# A nanobody against an Mrr domain

An arginine stands among aspartates on a helix of our target, a restriction endonuclease type IV Mrr domain-containing protein. We follow a nanobody modelled against this surface through single substitutions, each made on the best design so far, the incumbent.

Target sequence: MSTSPTQLTLKALRKQGYRAAVVEKWNHHVKIRQDLFGIIDVLAVGNGETVAVQCTTYSNVSSRVNKIADSDAIDDIRDAGWKVLVHGWRKPKHRWECREVDVS

Starting nanobody: QGQLVESGGGLVQPGGSLRLSCADAGDFFRVYPFAWYRQAPGKERELVARIRSKGRTDYADFVKGRFTISRDNAKSTLYLQMNSLKPEDTAMYYCARVRGLSTDLSLAYWGQGTRVTVSA

Modelled complex:
């Protein structure tokens, strides 16, 4: 049974004490996955902050950082005081590893 | 682990001009908003100018059109063009990678600063 990057981030954030939810969805009409504001897969609140995460595989982290840099939404999200992260997951041996890049 | 290094400070007469530079040795310069802050002797660090990742700028009221913040993403470098300098602009000038409009300076990543002295 495979575990998605989104589910891994959700589990990790909940373990850290956040209330977290998946905020991307599949749009059947146009056959695309719609991220919140175009760049967010998981949204979390807790520990005095709001955390928005783009979830991907380890090898795709730089691609997703560039997607965020090109976003029309990122500066509005930053101005709202949100922490913005990219999580890139892999399992090279027996344990999941996450590369986290803070793009706030 | 990025490093911000300021340069271009110095001694200048009132009415003169200086151009400060801030080189970012880290990855992903173009992703982040940046700011210039300054700190005069005996005073608290204060915002001078801010530039967003998409280029929108904000200035402190005391700037009054005399300073211009800009960025060159190809060179990973932030600039502050300072014209019509006054003695009260004498301060240590700091480059910072900032988080939006936050006033919490502990969230910023700071350079070491460059000194600007404006005196007759």
């Amino acid at each position: 049974m495979s575990t998605s990057p989104t589910q891994l981030t959700l589990k990790a954030l909940r373990k850290q004490g956040y209330r977290a939810a998946v905020v991307e969805k599949w749009n059947h009409h146009v056959k695309i996955r719609q991220d919140l504001f175009g760049i967010i897969d998981v949204l979390a609140v807790g520990n005095g902050e709001t955390v928005a995460v783009q979830c991907t595989t380890y090898s795709n982290v730089s691609s997703r950082v560039n997607k965020i840099a090109d976003s029309d939404a990122i500066d509005d999200i930053r101005d709202a005081g949100w922490k913005v992260l990219v999580h890139g997951w892999r399992k090279p041996k027996h344990r999941w590893e996450c590369r986290e890049v803070d793009v706030s | 682990q990025g490093q911000l290094v300021e340069s271009g400070g110095g001694l200048v007469q009132p009415g003169g001009s200086l151009r400060l530079s801030c080189a970012d040795a880290g990855d992903f310069f173009r992703v982040y908003p940046f700011a210039w802050y300054r700190q005069a002797p005996g005073k608290e660090r204060e915002l001078v100018a801010r530039i967003r990742s998409k280029g929108r700028t904000d200035y402190a009221d005391f700037v009054k059109g005399r300073f211009t913040i800009s960025r060159d993403n190809a060179k990973s470098t932030l600039y502050l063009q300072m014209n019509s300098l006054k003695p009260e602009d004498t301060a240590m000038y700091y480059c910072a990678r900032v988080r939006g409009l936050s006033t919490d300076l502990s969230l910023a990543y700071w350079g070491q600063g460059t000194r600007v002295t404006v005196s007759a």

Every structure and binding outcome here comes from computation, and none from measurement. Numbering runs sequentially along each chain rather than by an antibody scheme.

That arginine is the target's Arg78. At the start, the binder's CDR1 loop lies against it and nearby valines, CDR2 meets the target's Asp75 and Asp79, and CDR3 reaches the target's C-terminal tail.

## CDR1 and CDR2, from tail to helix

Alanine in place of the binder's Tyr32: keep or toss?

Result: Toss; predicted binding worsens. This CDR1 tyrosine rests on the target's Val103 and hydrogen-bonds to the backbone of Asp102, whereas alanine only grazes Arg78. New contacts elsewhere apparently cannot make up for the ring.

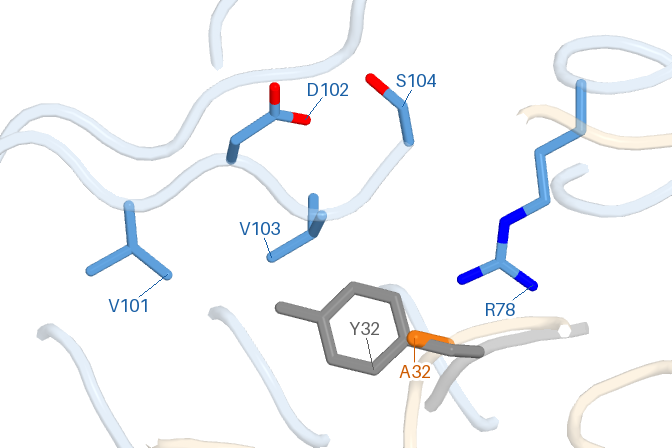
Alanine (orange) in place of the binder's Tyr32 (gray), with target residues including Arg78, Asp102 and Val103 in blue. Throughout, dashed lines are the polar contacts of just the one model drawn; the text counts only contacts that most of the models share.

Good or bad for binding: glutamate in place of the binder's Tyr32?

Result: Very bad, by prediction. The tyrosine's hold on the tail gives way to no reliable placement at all. Repulsion from the target's Asp102 is a plausible cause.

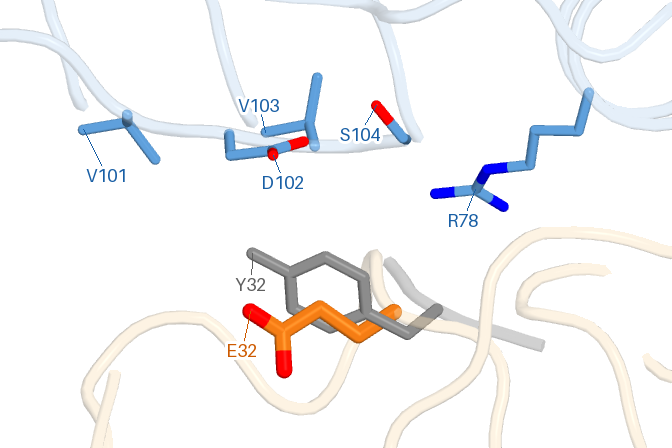
Glutamate in place of Tyr32, with the target's Arg78, Asp102 and Val103.

Does the binder lose affinity with threonine in place of Arg52, in CDR2?

Result: No, predicted affinity is about the same, and the incumbent stays. The salt bridge to the target's Asp79 goes, but threonine still lies against Asp75 and adds a hydrogen bond to it. The binder's Arg56 also pairs with that aspartate, perhaps compensating.

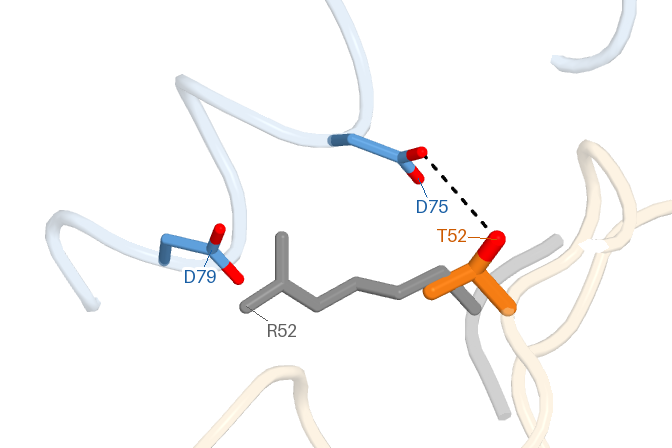
Threonine in place of Arg52, with the target's Asp75 and Asp79.

Would you call phenylalanine in place of the binder's Tyr32 a gain or a loss?

Result: A predicted gain, and our new incumbent. The hydrogen bond disappears, but the ring now lies along the target's Asp102, Val103 and Ser104. Taken with alanine and glutamate, this suggests that the ring matters more than the hydroxyl.

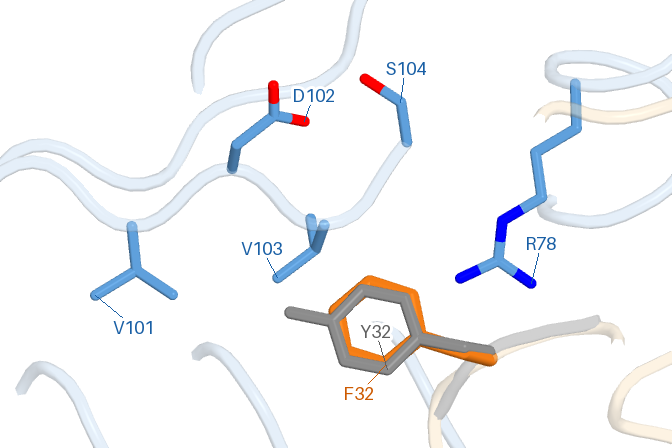
Phenylalanine in place of Tyr32, with the target's Asp102, Val103 and Ser104.

## Around the target's aspartates

Is binding impaired by histidine in place of Leu101, in the binder's CDR3?

Result: Yes, the model has it impaired. Either side chain sits against the target's Asp79, so that contact explains little. The cost may lie elsewhere, as the backbones of binder Ser53 and Lys54 lose hydrogen bonds to the target's Asp75.

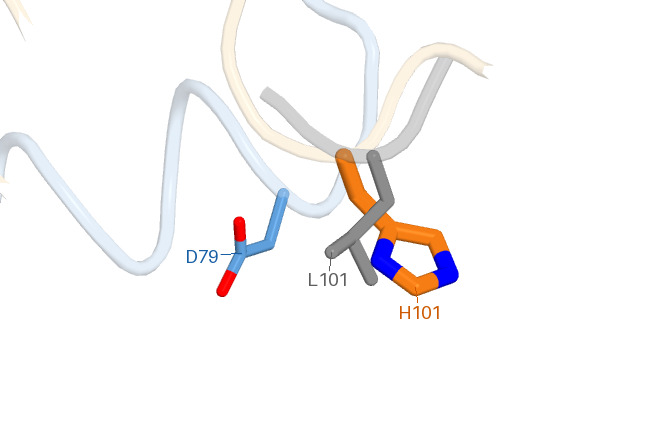
Histidine in place of Leu101, with the target's Asp79.

Does binding survive intact with glutamine in place of the binder's Arg99, also in CDR3?

Result: No, it is expected to weaken. Glutamine keeps the contact with the target's Ser104 but, being neutral, cannot form the salt bridge to Asp102. The charge seems to matter.

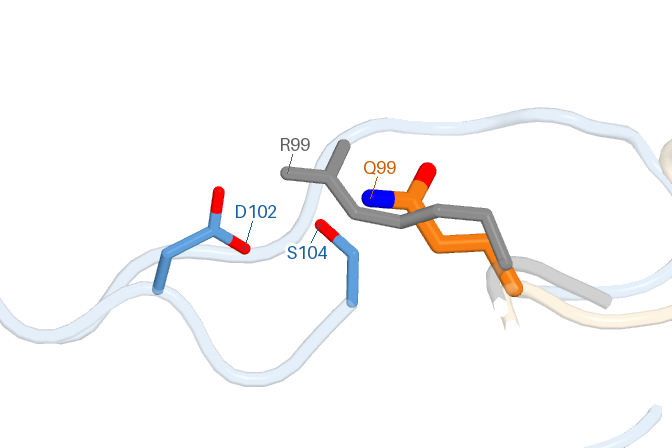
Glutamine in place of Arg99, with the target's Asp102 and Ser104.

Histidine in place of Arg30, in the binder's CDR1: keep or toss?

Result: Toss; computed binding worsens. The hydrogen bond to the target's Asn66 remains, but the salt bridge to Asp70 goes, probably because histidine is shorter and mostly uncharged. CDR2 also loses hydrogen bonds to the target's Asp75.

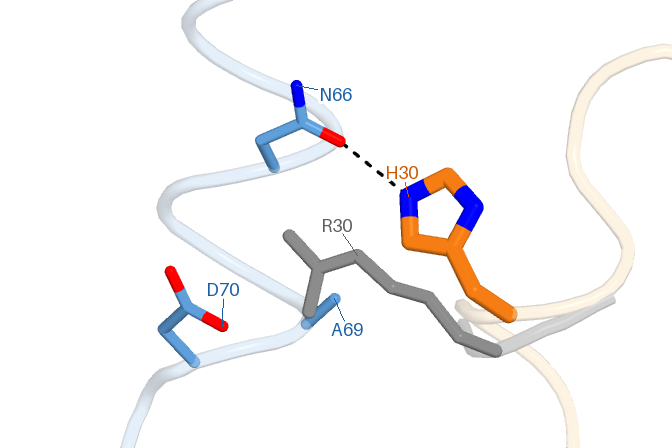
Histidine in place of Arg30, with the target's Asn66, Ala69 and Asp70.

Is histidine in place of the binder's Arg52 good or bad for binding?

Result: Bad, the prediction says. Histidine stays against the target's Asp75 and gives up the salt bridge to Asp79. Threonine loses that bridge harmlessly, so the difference may be that histidine brings nothing in exchange.

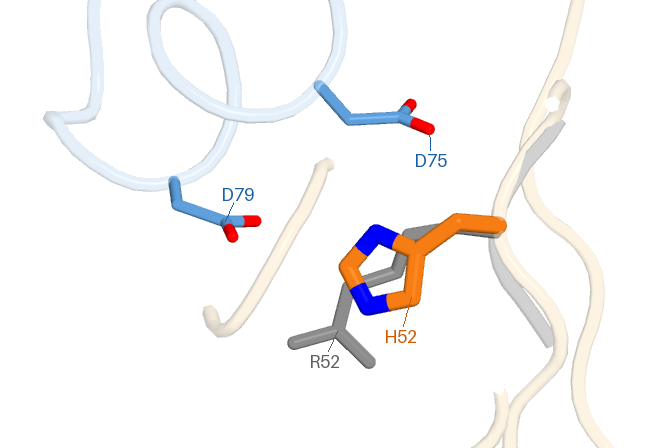
Histidine in place of Arg52, with the target's Asp75 and Asp79.

Does the binder lose affinity with tyrosine in place of Ser53, in CDR2?

Result: Yes, modelled affinity falls. Serine hydrogen-bonds to the target's Asp75 and Arg78, while tyrosine instead leans on Ala69 and bonds to Asp70. Its bulk may unsettle the loop, since the binder's Lys54 and Arg56 also lose contacts.

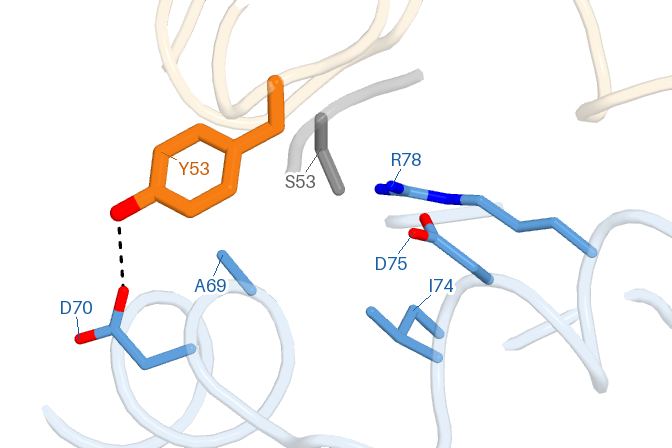
Tyrosine in place of Ser53, with the target's Ala69, Asp70, Asp75 and Arg78.

## The edge of CDR3

In your view, is isoleucine in place of the binder's Val98 a gain or a loss?

Result: A computed gain, so isoleucine joins Phe32 in the incumbent. Old and new side chains alike only brush the target's Ser104, and the binder's Phe32 slips off the target's Asp102. The contacts do not explain this improvement.

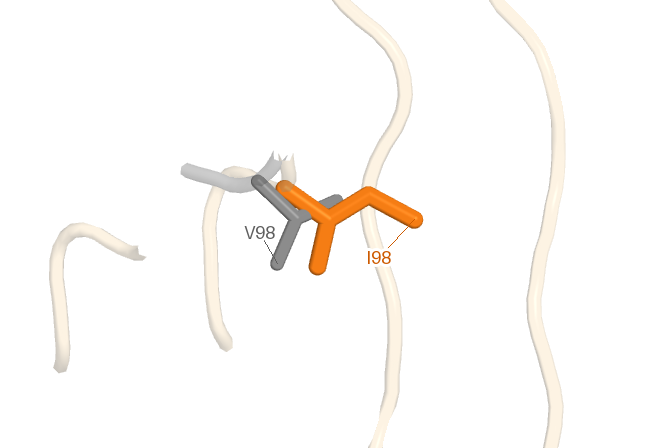
Isoleucine in place of Val98, with no target residue near enough to draw.

## CDR1 along the helices

On this incumbent, is binding impaired by histidine in place of the binder's Arg30?

Result: Yes, predicted binding is severely impaired. As in the earlier step, histidine holds the target's Asn66 but lets go of Asp70, and CDR2 sheds hydrogen bonds to the target's Asp75. The repetition strengthens the case for a long, positive side chain here.

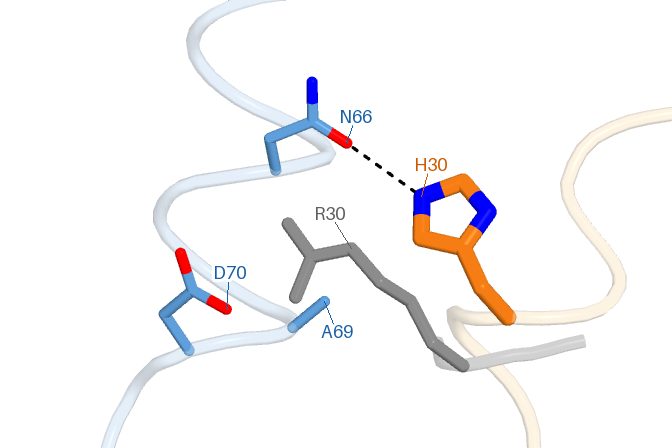
Histidine in place of Arg30, with the target's Asn66, Ala69 and Asp70.

Does binding come through intact with aspartate in place of the binder's Pro33?

Result: Yes, and it is predicted to improve, making this the incumbent. Proline simply rests against the target's Arg78, while aspartate forms a salt bridge with it. That pairing apparently outweighs both the like charge of the target's nearby Asp75 and the loss of hydrogen bonds from the binder's Ser53.

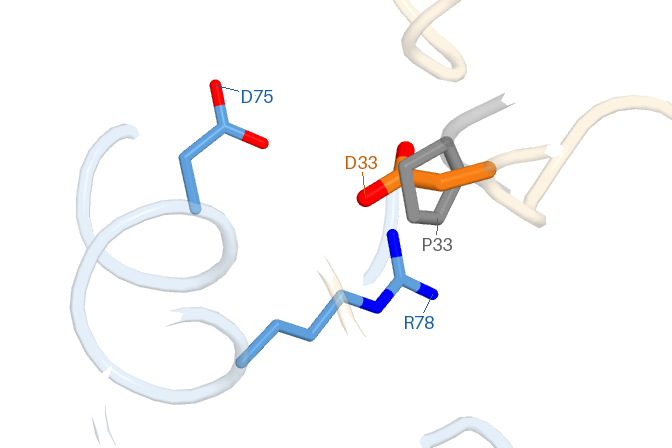
Aspartate in place of Pro33, with the target's Asp75 and Arg78.

## CDR3 and the target's tail

Isoleucine in place of the binder's Tyr109: keep or toss?

Result: Either; modelled binding hardly moves, and the incumbent stays. Tyrosine only skims the target's Asp102 and isoleucine makes no lasting contact, so there seems little to lose.

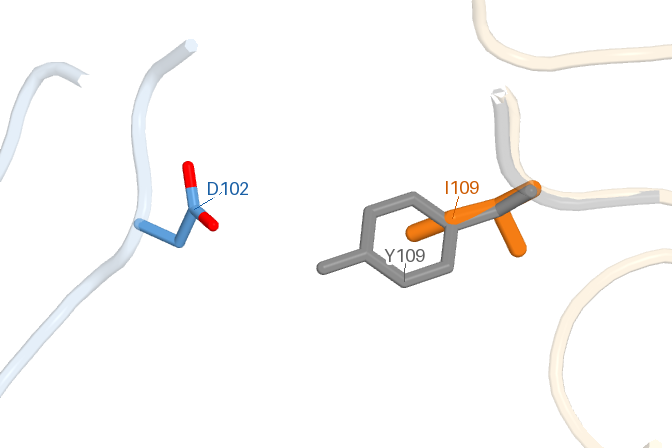
Isoleucine in place of Tyr109, with the target's Asp102.

Good or bad for binding: glutamate in place of the binder's Arg99?

Result: Very bad, as computed. In the current incumbent, this arginine lies against the target's Arg78, Gly81, Trp82, Lys83 and Ser104, and hydrogen-bonds to the Gly81 backbone. With glutamate, no trustworthy arrangement of the complex emerges. It cannot donate that bond, and its charge probably suits this acidic surface even less than neutral glutamine does.

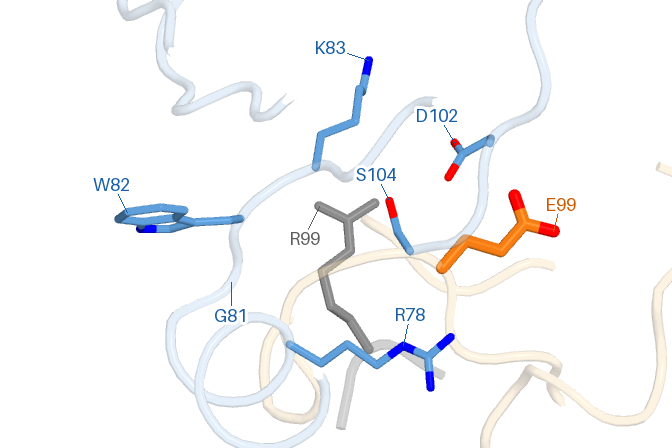
Glutamate in place of Arg99, laid onto the earlier design's pose, with the target's Arg78, Gly81, Trp82, Lys83, Asp102 and Ser104.

Does the binder lose affinity with serine in place of Arg97?

Result: Yes, a loss is predicted. By this step the arginine forms a salt bridge with the target's Asp102. Serine, short and neutral, finds no stable partner, which likely accounts for the drop.

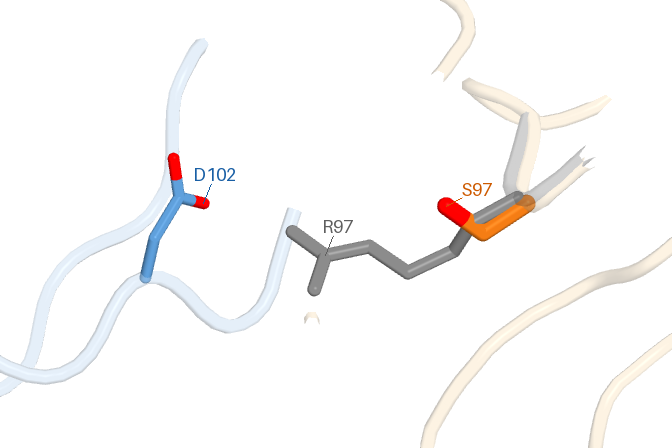
Serine in place of Arg97, with the target's Asp102.

Would you judge threonine in place of the binder's Ile98 a gain or a loss?

Result: Seemingly neither; the prediction is a wash, and isoleucine stays. Each makes only glancing contact with the target's Ser104, so a fully hydrophobic side chain appears unnecessary.

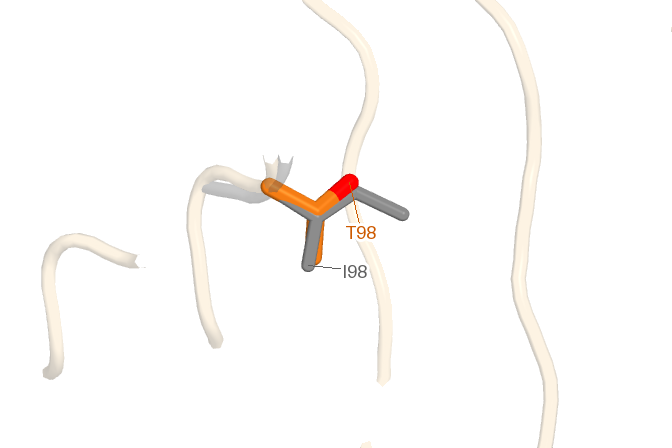
Threonine in place of Ile98, with no target residue near enough to draw.

## The margins of CDR2 and CDR3

Is binding impaired by glutamine in place of the binder's Ser53?

Result: No, it is preserved in the model, and the incumbent stands. Serine by now scarcely reaches the target's Arg78. Glutamine hydrogen-bonds to that arginine and to the backbone of the target's Ala69, yet earns nothing overall, perhaps because ordering a flexible side chain and stripping away its water has a price.

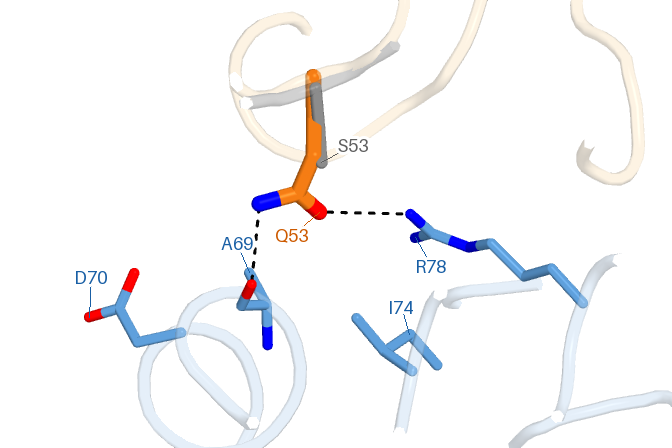
Glutamine in place of Ser53, with the target's Ala69, Asp70, Ile74 and Arg78.

Does binding survive intact with glutamine in place of the binder's Ile98?

Result: No, predicted binding weakens, so isoleucine remains. Only the faint touch on the target's Ser104 is lost, which hardly explains it. Valine, isoleucine and threonine all branch next to the backbone and glutamine does not, so loop shape may be involved, though branching cannot tell us why isoleucine beats valine.

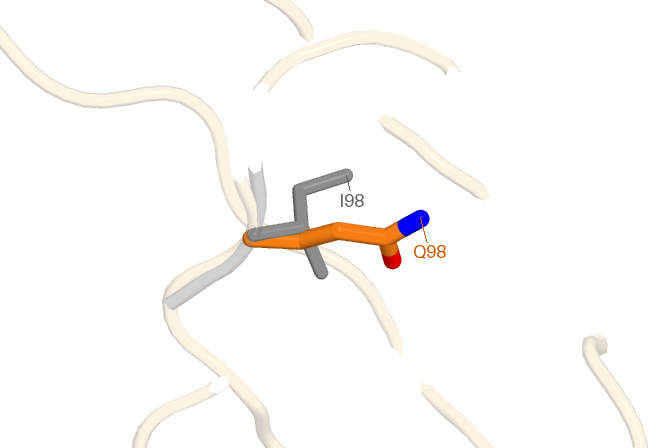
Glutamine in place of Ile98, with no target residue near enough to draw.

## The whole interface

The best design carries phenylalanine in place of Tyr32, aspartate in place of Pro33 and isoleucine in place of Val98. Its predicted binding is far better than that of the starting nanobody, and its interface is modelled with confidence.

Final nanobody: QGQLVESGGGLVQPGGSLRLSCADAGDFFRVFDFAWYRQAPGKERELVARIRSKGRTDYADFVKGRFTISRDNAKSTLYLQMNSLKPEDTAMYYCARIRGLSTDLSLAYWGQGTRVTVSA

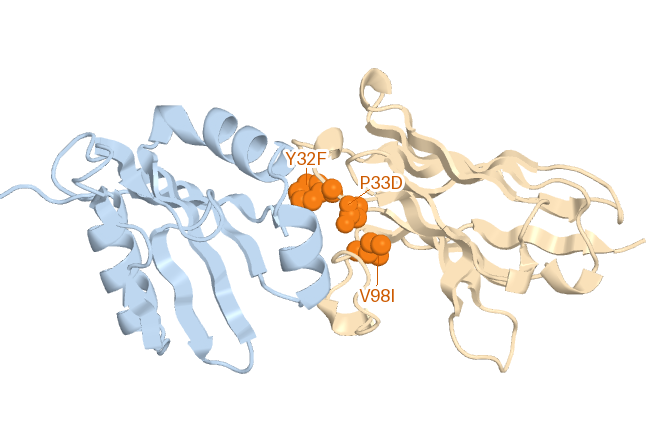
The final complex, with the target pale blue, the binder pale orange and the side chains that differ from the start as orange spheres.

So what does this target want? In CDR1, the predictions favor an aromatic ring at binder position 32, preferably phenylalanine, along the target's tail. They also favor aspartate at 33 facing the target's Arg78, and arginine at 30 facing its Asp70. The binder's Phe28 and Val31 cover the hydrophobic patch around the target's Val65, though no step tests them.

In CDR3, the predictions favor arginine at 97 for the target's Asp102, arginine at 99 near its Gly81, and leucine over histidine at 101. Isoleucine or threonine serves at binder position 98, and 109 tolerates losing its ring. In CDR2, arginine or threonine suits position 52 beside the target's Asp75, and serine or glutamine suits 53.

The predictions argue against alanine at binder position 32, tyrosine at 53, histidine at 30 or 52, serine at 97, and glutamine at 98 or 99. They argue especially against glutamate at 32 or 99. On this acidic surface, the only added negative charge they reward is the one that pairs with the target's Arg78.